User: The target is a ketosteroid isomerase-related protein from Bacteroidota.

Target sequence: MDNAALINTFYQSFANHDAEGMVACYHDQIEFEDPAFGPLKGDRAKAMWRMLLTGASSKVTFSNVQAEGNKGSADWVAEYTFGPDKRPVVNVIHAEFEFADGKIIRHTDTFDLWKWSGQALGMPGKLLGWSGFMRNKIRQTTHGRLAKFMGKK

Starting nanobody, numbered sequentially along the chain: EVQLVESGGGLVQPGGSLRLSCAASGFTISDYDMAWFRQAPGKEREFVAESRLGGFTFYGASVVGRFTMSRDDSKNTVYLQMNSLRAEDTAVYYCAAGYFIFFLDDYDYWGQGTLVTVSS

Computed backbone of the complex, before any changes:
């Protein structure tokens, strides 16, 4: 499967809420990273997508799929509500990929964590979302949930 | 292993006050989003309050200004101070613990609930 087709399969699986379809695109030695989770490797990266797709649906769209050599990129947007108070979030993400053995072996998402914090958390996020304190709290939350999800298997 | 136990419910007059407690065991409350929900007979469960991301607190529209959520980390307990109670606040109140991450909106643990009745 060519690398552009692999990226398309990954995001089409995401849009269809098919976590196993997404994970199947990953190499066993996958290295994933984004601003909220930080670096995750192997089974932890795969478990993250399985965990995220256990919840309520979000709208996922993607565009600008490019691949050349062993590298690729895409842009994607997630639209959802956050928390029991249903705060609207539109998160715009840029993804970079590296490939090996017909699989994604490195996946780096970048997005504006401060902007996300303002949407998801309101005024506290707008005021503190730039800070290392807020980033650490977000990281603690994401890692705590992931650890719990993996321990329940 | 993990337990959430609510207490402090009871019968109270309109305009009165009541404080609910939720004692947690098997985990540390500072590592979770902690929440209060309520459910009146024949109605869907309603969001009341949540301590999110290490202490930022959010309230449902029907209770904002009247209810205050707090915590005591030394006792691993969260509280709901309910003031200016009204008949429509009559419900079973539930404590919950979970994590909110992006579009994941789920609570792992729920208490058994405590009944609050507001009646003259």
């Amino acid at each position: 499967m060519d690398n552009a087709a692999l990226i398309n399969t990954f995001y089409q699986s995401f849009a269809n809420h098919d976590a196993e379809g997404m994970v199947a695109c990953y190499h066993d030695q996958i290295e994933f990273e984004d601003p909220a989770f930080g670096p995750l490797k192997g089974d932890r990266a795969k478990a993250m997508w399985r965990m995220l797709l256990t919840g309520a649906s979000s709208k996922v769209t993607f565009s600008n799929v490019q691949a050349e050599g062993n590298k690729g990129s895409a842009d994607w947007v997630a639209e959802y509500t956050f928390g029991p108070d249903k705060r609207p979030v539109v998160n715009v993400i840029h993804a970079e990929f590296e490939f090996a053995d017909g699989k994604i072996i490195r996946h780096t998402d970048t997005f504006d964590l401060w902007k996300w914090s303002g949407q998801a958390l309101g005024m506290p996020g707008k005021l503190l979302g730039w800070s290392g304190f807020m980033r650490n709290k977000i990281r603690q939350t994401t890692h705590g949930r992931l650890a719990k999800f993996m321990g329940k298997k | 292993e993990v337990q959430l136990v609510e207490s402090g419910g009871g019968l109270v007059q309109p305009g009165g006050s009541l404080r609910l407690s939720c004692a947690a065991s098997g985990f540390t409350i500072s590592d979770y989003d902690m929440a209060w929900f309520r459910q009146a007979p024949g109605k869907e469960r309603e969001f009341v309050a949540e301590s999110r991301l290490g202490g930022f607190t959010f309230y449902g529209a029907s209770v904002v200004g009247r209810f205050t959520m707090s915590r005591d980390d030394s006792k691993n307990t969260v509280y709901l101070q309910m003031n200016s109670l009204r008949a429509e606040d009559t419900a079973v109140y539930y404590c919950a613990a979970g994590y909110f991450i992006f579009f994941l909106d789920d609570y792992d643990y729920w208490g058994q609930g405590t009944l609050v009745t507001v009646s003259s």

All structures and binding effects here are computed predictions, not experimental measurements.

What does tyrosine in place of the binder's Leu104, in CDR3, do?

Expert: It is predicted to diminish binding. Leu104 rests against target Met51 and Arg145. A larger ring with a hydroxyl may fit poorly there, but the variant has no reliable modelled pose to confirm that. The starting design remains the parent sequence.

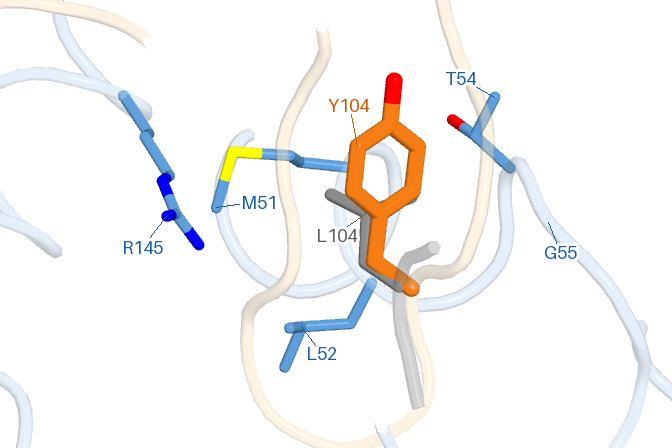
Tyrosine (orange) in place of Leu104 (gray), with target residues in blue, including Met51, Leu52 and Arg145. The close-ups each come from a single predicted structure, whose polar contacts are dashed; a bond that most other predictions lack is treated as absent in the text.

User: What about proline in place of Tyr99 and lysine in place of Asp106, both in CDR3?

Expert: This variant scores far below the parent sequence and is dropped. Tyr99 lies against target Gly144 and Arg145, while Asp106 forms a salt bridge with that arginine. The new contacts are uncertain; losing the aromatic ring, constraining the backbone or reversing the charge could each contribute.

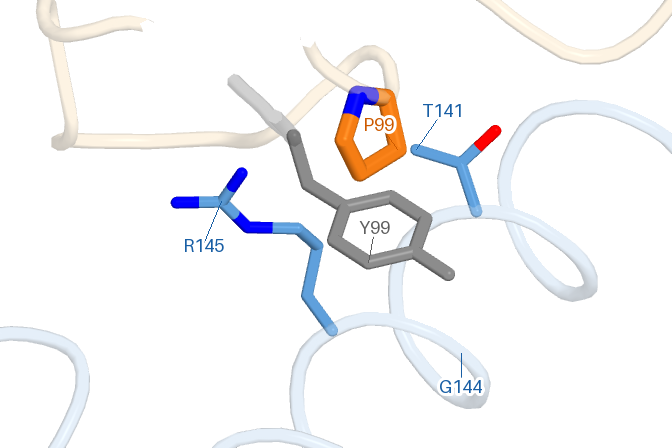
Proline in place of Tyr99, with target Thr141, Gly144 and Arg145.

User: And tyrosine in place of Phe103 with arginine in place of Tyr109, also in CDR3?

Expert: The pair is expected to hurt, so neither is kept. Phe103 sits among target Phe14, Leu52, Leu53, Ser58 and Tyr80, a largely nonpolar setting that may not accommodate an added hydroxyl. Tyr109 has no consistent target partner. The variant cannot be placed reliably, and either substitution could be responsible.

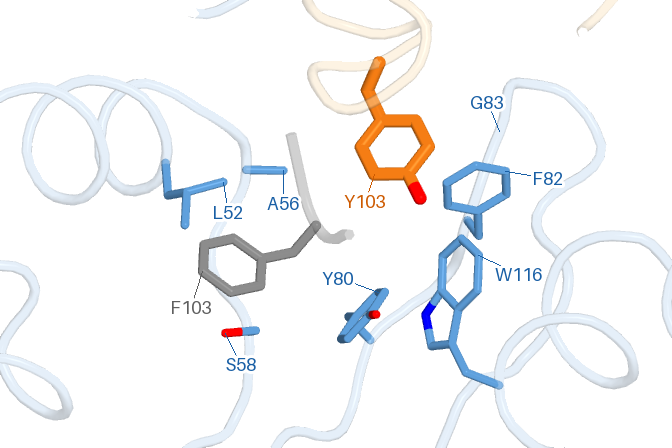
Tyrosine in place of Phe103, overlaid on the earlier pose, with target Leu52, Ser58 and Tyr80.

User: How does leucine in place of Ile101 fare alongside aspartate in place of Tyr109?

Expert: It comes out behind in the prediction, leaving the parent sequence unchanged. In CDR3, Ile101 nestles against target Phe37, Thr141, Thr142 and Arg145. Leucine is similarly hydrophobic but branches differently, which might spoil that fit. With the new pose unresolved, an effect of the charge at binder position 109 is also possible.

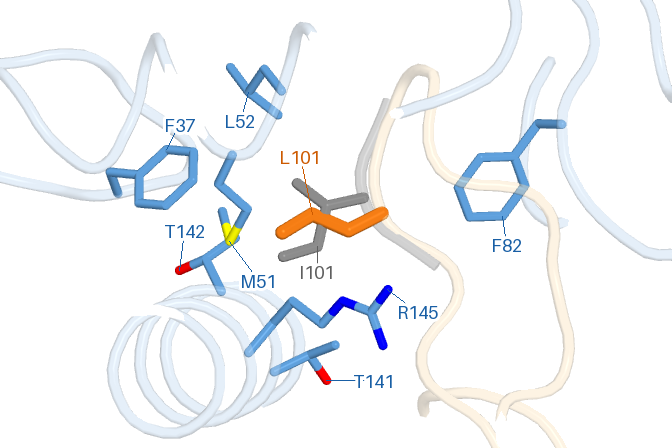
Leucine in place of Ile101, with target Phe37, Thr141, Thr142 and Arg145.

User: In CDR2, what happens with aspartate in place of Leu53?

Expert: The variant scores below the parent sequence and is set aside. Leu53 contacts target Leu121 and Thr141. No dependable pose emerges for aspartate, but shielding a charge from water against these uncharged residues is plausibly costly.

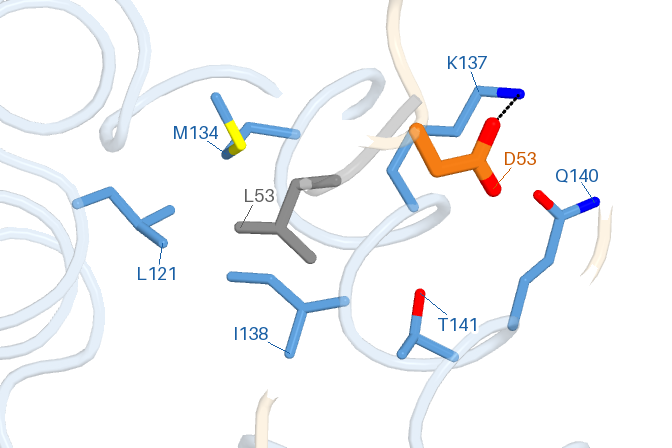
Aspartate in place of Leu53, with target Leu121, Lys137 and Thr141.

User: What about valine in place of Gly55 in the same loop?

Expert: This is predicted to boost binding. The binder's glycine has no persistent target contact, whereas valine reaches target Phe133. Covering that ring with a small hydrophobic side chain probably explains the gain, even though binder Leu104 loses contact with target Arg145. Val55 joins the parent sequence.

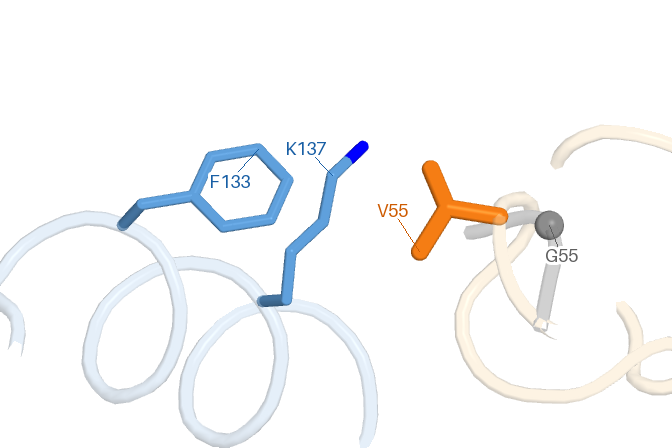
Valine in place of binder Gly55, with target Phe133 and Lys137.

User: And in CDR3, tyrosine in place of Phe102 with aspartate in place of Phe103?

Expert: The pair comes out ahead in the prediction, and both enter the parent sequence. Beforehand, Phe102 contacts target Ala36, Phe37, Leu52, Tyr80, Phe111 and Trp116, and Phe103 occupies its largely nonpolar patch. Now the pose shifts. Tyr102 lies against target Leu52, Tyr80 and Phe82 and makes a backbone-to-backbone hydrogen bond with Gly83, while Asp103 only grazes target Ala56 and Gly83.

Binder Phe100 trades target Gly83 and Pro84 for Trp116 and Thr141. Binder Arg52 gains target Leu121, and binder Tyr32 loses target Lys148. The benefit may come from this broader rearrangement, and neither substitution can be credited alone.

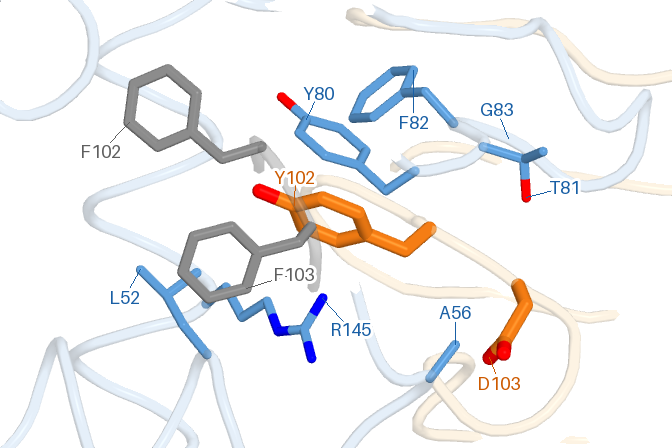
Tyrosine and aspartate in place of Phe102 and Phe103, with the old binder overlaid on the new pose beside target Leu52, Tyr80, Phe82 and Gly83.

User: What follows from glutamine in place of Tyr102 and asparagine in place of Asp106?

Expert: They are expected to hurt greatly and are not kept. Gln102 only brushes target Gly55, Tyr80, Phe82 and Gly83, lacking tyrosine's packing and backbone hydrogen bond. Neutral Asn106 gives up the salt bridge to target Arg145 for a glancing contact with Thr54. Binder Arg52 and Phe100 also lose contacts, suggesting the disruption spreads.

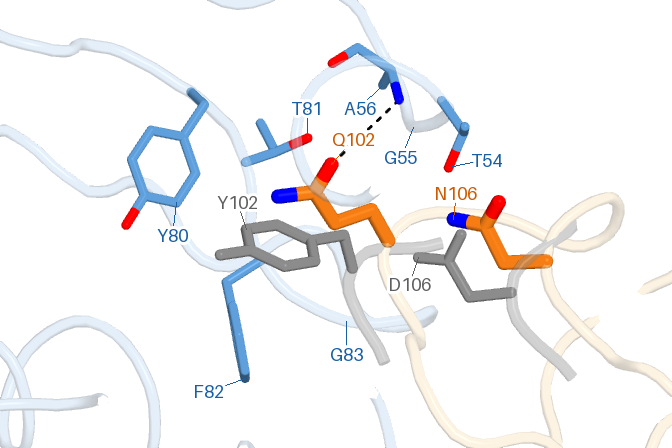
Glutamine and asparagine in place of Tyr102 and Asp106, with target Thr54, Tyr80, Phe82 and Gly83.

User: How about tyrosine in place of Val55 and asparagine in place of Tyr99?

Expert: That variant scores far below the parent sequence, which stands. Its binding geometry is uncertain. Tyrosine may be too bulky where valine meets target Phe133, or asparagine too small and polar to replace the ring against target Thr141, Gly144 and Arg145.

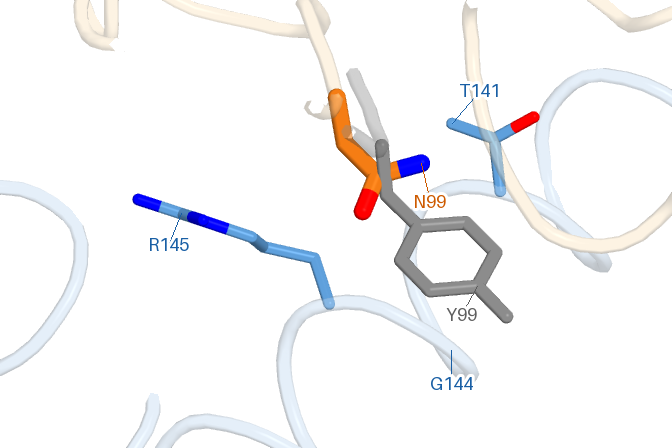
Asparagine in place of Tyr99, with target Thr141, Gly144 and Arg145.

User: What does aspartate in place of Ile101 do?

Expert: It is predicted to diminish binding sharply, so isoleucine stays. Ile101 makes a backbone hydrogen bond with target Gly83; aspartate instead forms a salt bridge with target Arg145, and binder Asp108 gains one with target Lys148. However, binder Arg52, Tyr99 and Phe100 lose contact with target Leu121, Thr141 and Thr142, respectively. The new charge pairs apparently cannot repay the lost fit.

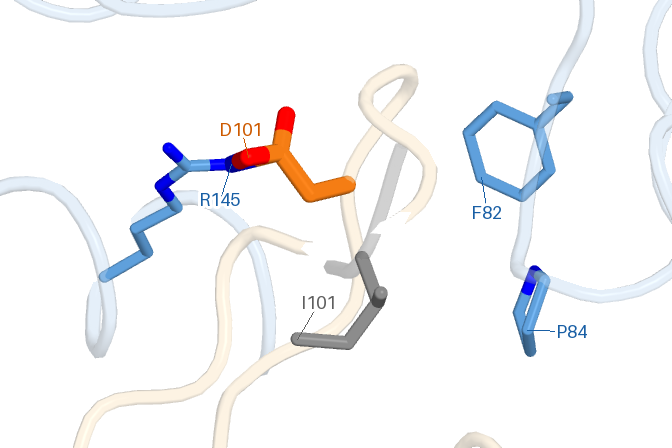
Aspartate in place of Ile101, with target Phe82, Pro84 and Arg145.

User: And arginine in place of Asp106 with methionine in place of its CDR3 neighbor Tyr107?

Expert: This comes out far behind in the prediction and is discarded. Asp106 pairs with target Arg145, whereas Tyr107 only skims target Pro84. Repulsion between the arginines is a reasonable suspect, though there is no trustworthy pose and methionine may contribute.

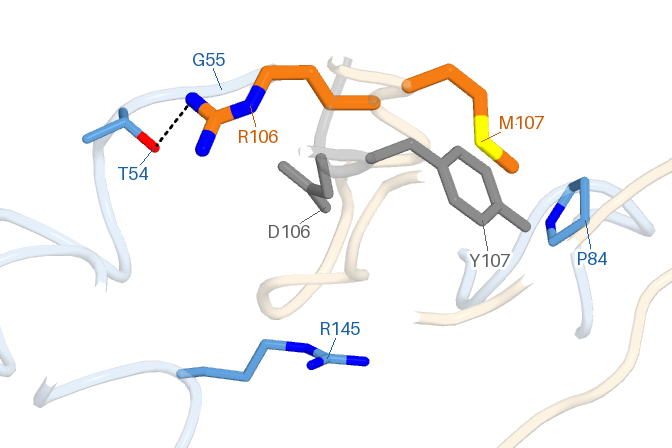
Arginine and methionine in place of Asp106 and Tyr107, with target Pro84 and Arg145.

User: What about phenylalanine in place of Tyr99 and histidine in place of Asp103?

Expert: Together they are expected to hurt severely, and the parent sequence is retained. Tyr99 loses only its hydroxyl, from a ring lying along target Thr141, Gly144 and Arg145, and Asp103 hardly engages the target. Those contacts do not explain so large a drop, and the variant's pose is unresolved.

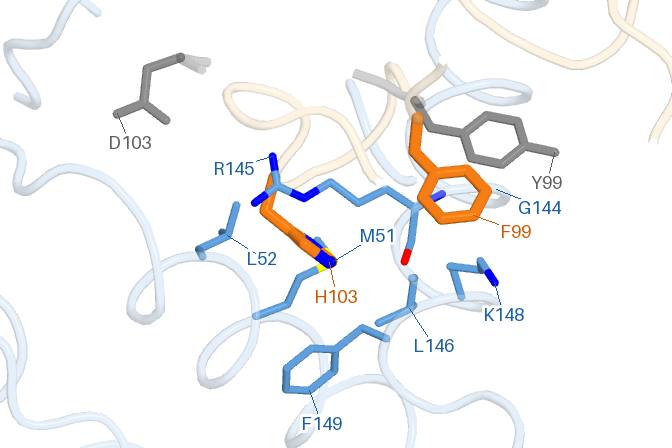
Phenylalanine and histidine in place of Tyr99 and Asp103, overlaid on the earlier pose, with target Leu52, Gly144 and Arg145.

User: How does tyrosine in place of Phe100 fare?

Expert: It scores far below the parent sequence and is not adopted. In CDR3, Phe100 fits among target Phe82, Trp116, Thr141, Thr142 and Arg145, with a backbone hydrogen bond to that arginine. Tyrosine instead lies against target Phe82, Gly83 and Pro84, suggesting the original site has no room for a hydroxyl. Binder Tyr102 loses its backbone bond and Arg52 its packing, although binder Tyr32 gains a hydrogen bond to target Lys148.

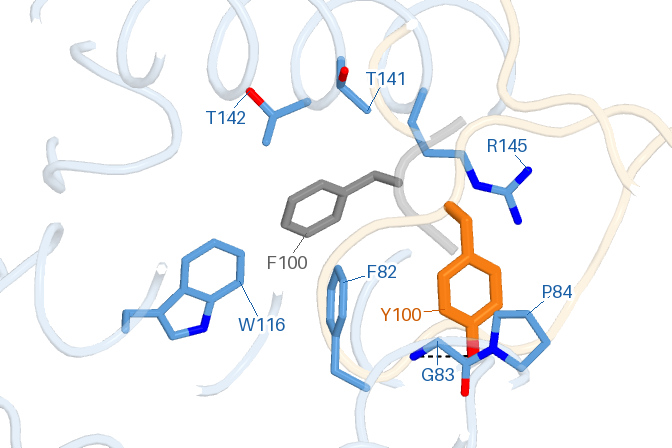
Tyrosine in place of Phe100, with target Phe82, Pro84, Trp116 and Arg145.

User: And aspartate in place of Tyr99?

Expert: This is predicted to diminish binding greatly, so Tyr99 remains. The new contacts cannot be assigned with confidence. Despite the nearby positive charge, a short carboxylate probably cannot replace the broad ring covering target Thr141, Gly144 and Arg145.

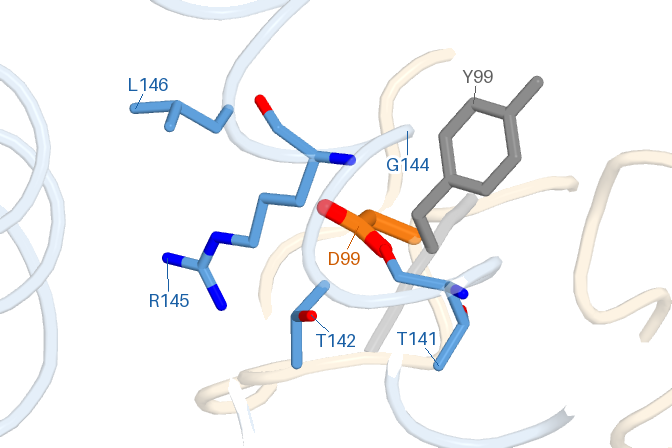
Aspartate in place of Tyr99, overlaid on the earlier pose, with target Thr141, Gly144 and Arg145.

User: What happens with glutamate in place of Phe100 and leucine in place of Tyr102?

Expert: The variant comes out far behind in the prediction and is dropped. It removes both rings that meet target Phe82 and puts a charge at the position facing target Trp116. Lost aromatic packing is a likely cause, but no reliable structure shows where either replacement settles.

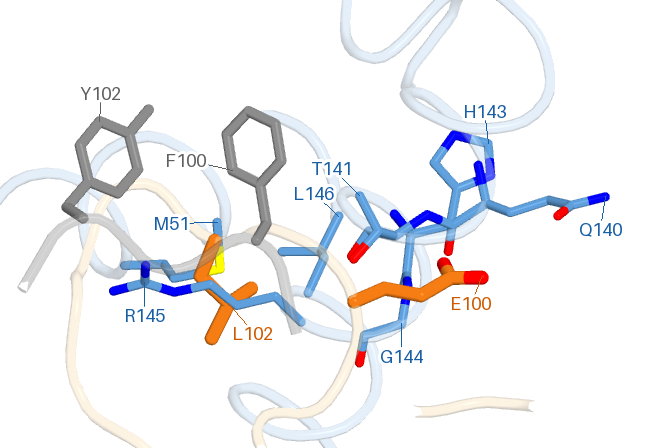
Glutamate and leucine in place of Phe100 and Tyr102, overlaid on the earlier pose, with target Met51, Thr141 and Arg145.

User: What about serine in place of Phe100 and glutamate in place of Asp103?

Expert: They score far below the parent sequence, and neither is kept. Ser100 makes only light contact with target Phe82, Gly83 and Pro84, and Glu103 stays peripheral, like aspartate. Binder Ile101 loses its backbone bond, and binder Tyr102 leaves target Phe82. Removing the Phe100 ring plausibly unsettles the loop, though its effect is not isolated.

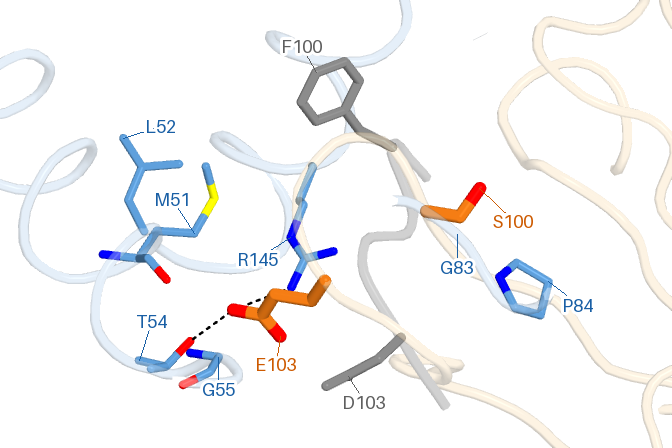
Serine and glutamate in place of Phe100 and Asp103, with target Leu52, Gly55, Gly83 and Pro84.

User: Which design is best overall?

Expert: It carries valine in place of Gly55, tyrosine in place of Phe102 and aspartate in place of Phe103. It scores far above the start, with a confidently predicted interface.

Final sequence: EVQLVESGGGLVQPGGSLRLSCAASGFTISDYDMAWFRQAPGKEREFVAESRLGVFTFYGASVVGRFTMSRDDSKNTVYLQMNSLRAEDTAVYYCAAGYFIYDLDDYDYWGQGTLVTVSS

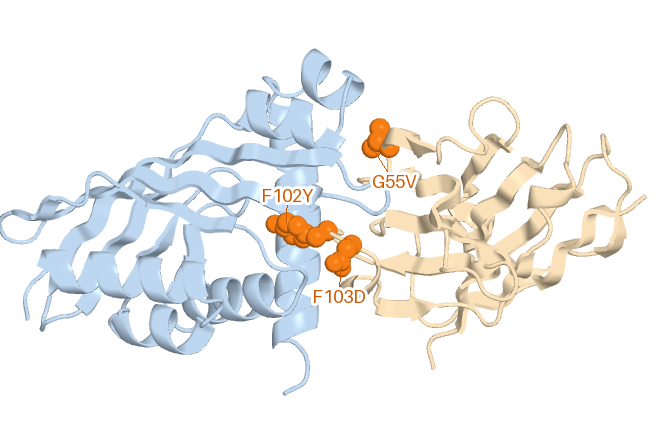
The whole final complex, with the target pale blue, the binder pale orange and side chains that differ from the start as orange spheres.

User: What does this target want from a binder?

Expert: The predictions favor an aromatic CDR3: Tyr99 along the target helix bearing Arg145, Phe100 against target Phe82 and Trp116, and Tyr102 against target Leu52 and Tyr80. The backbones of binder Ile101 and Tyr102 bond to target Gly83, and acidic Asp106 pairs with target Arg145. Asp103 is supported only together with Tyr102.

In CDR2, they favor hydrophobic side chains, with Leu53 on target Leu121 and Val55 on target Phe133. Other modelled contacts remain untested: binder Phe56 and Phe58 add packing, binder Arg52 pairs with target Asp85, and framework Phe37 and Phe47 cover target Pro84.

The predictions argue against aspartate at binder positions 53, 99 and 101, tyrosine at 100 or 104 and, from paired substitutions only, losing the negative charge at 106. They favor preserving close packing and backbone hydrogen bonds over adding salt bridges at their expense.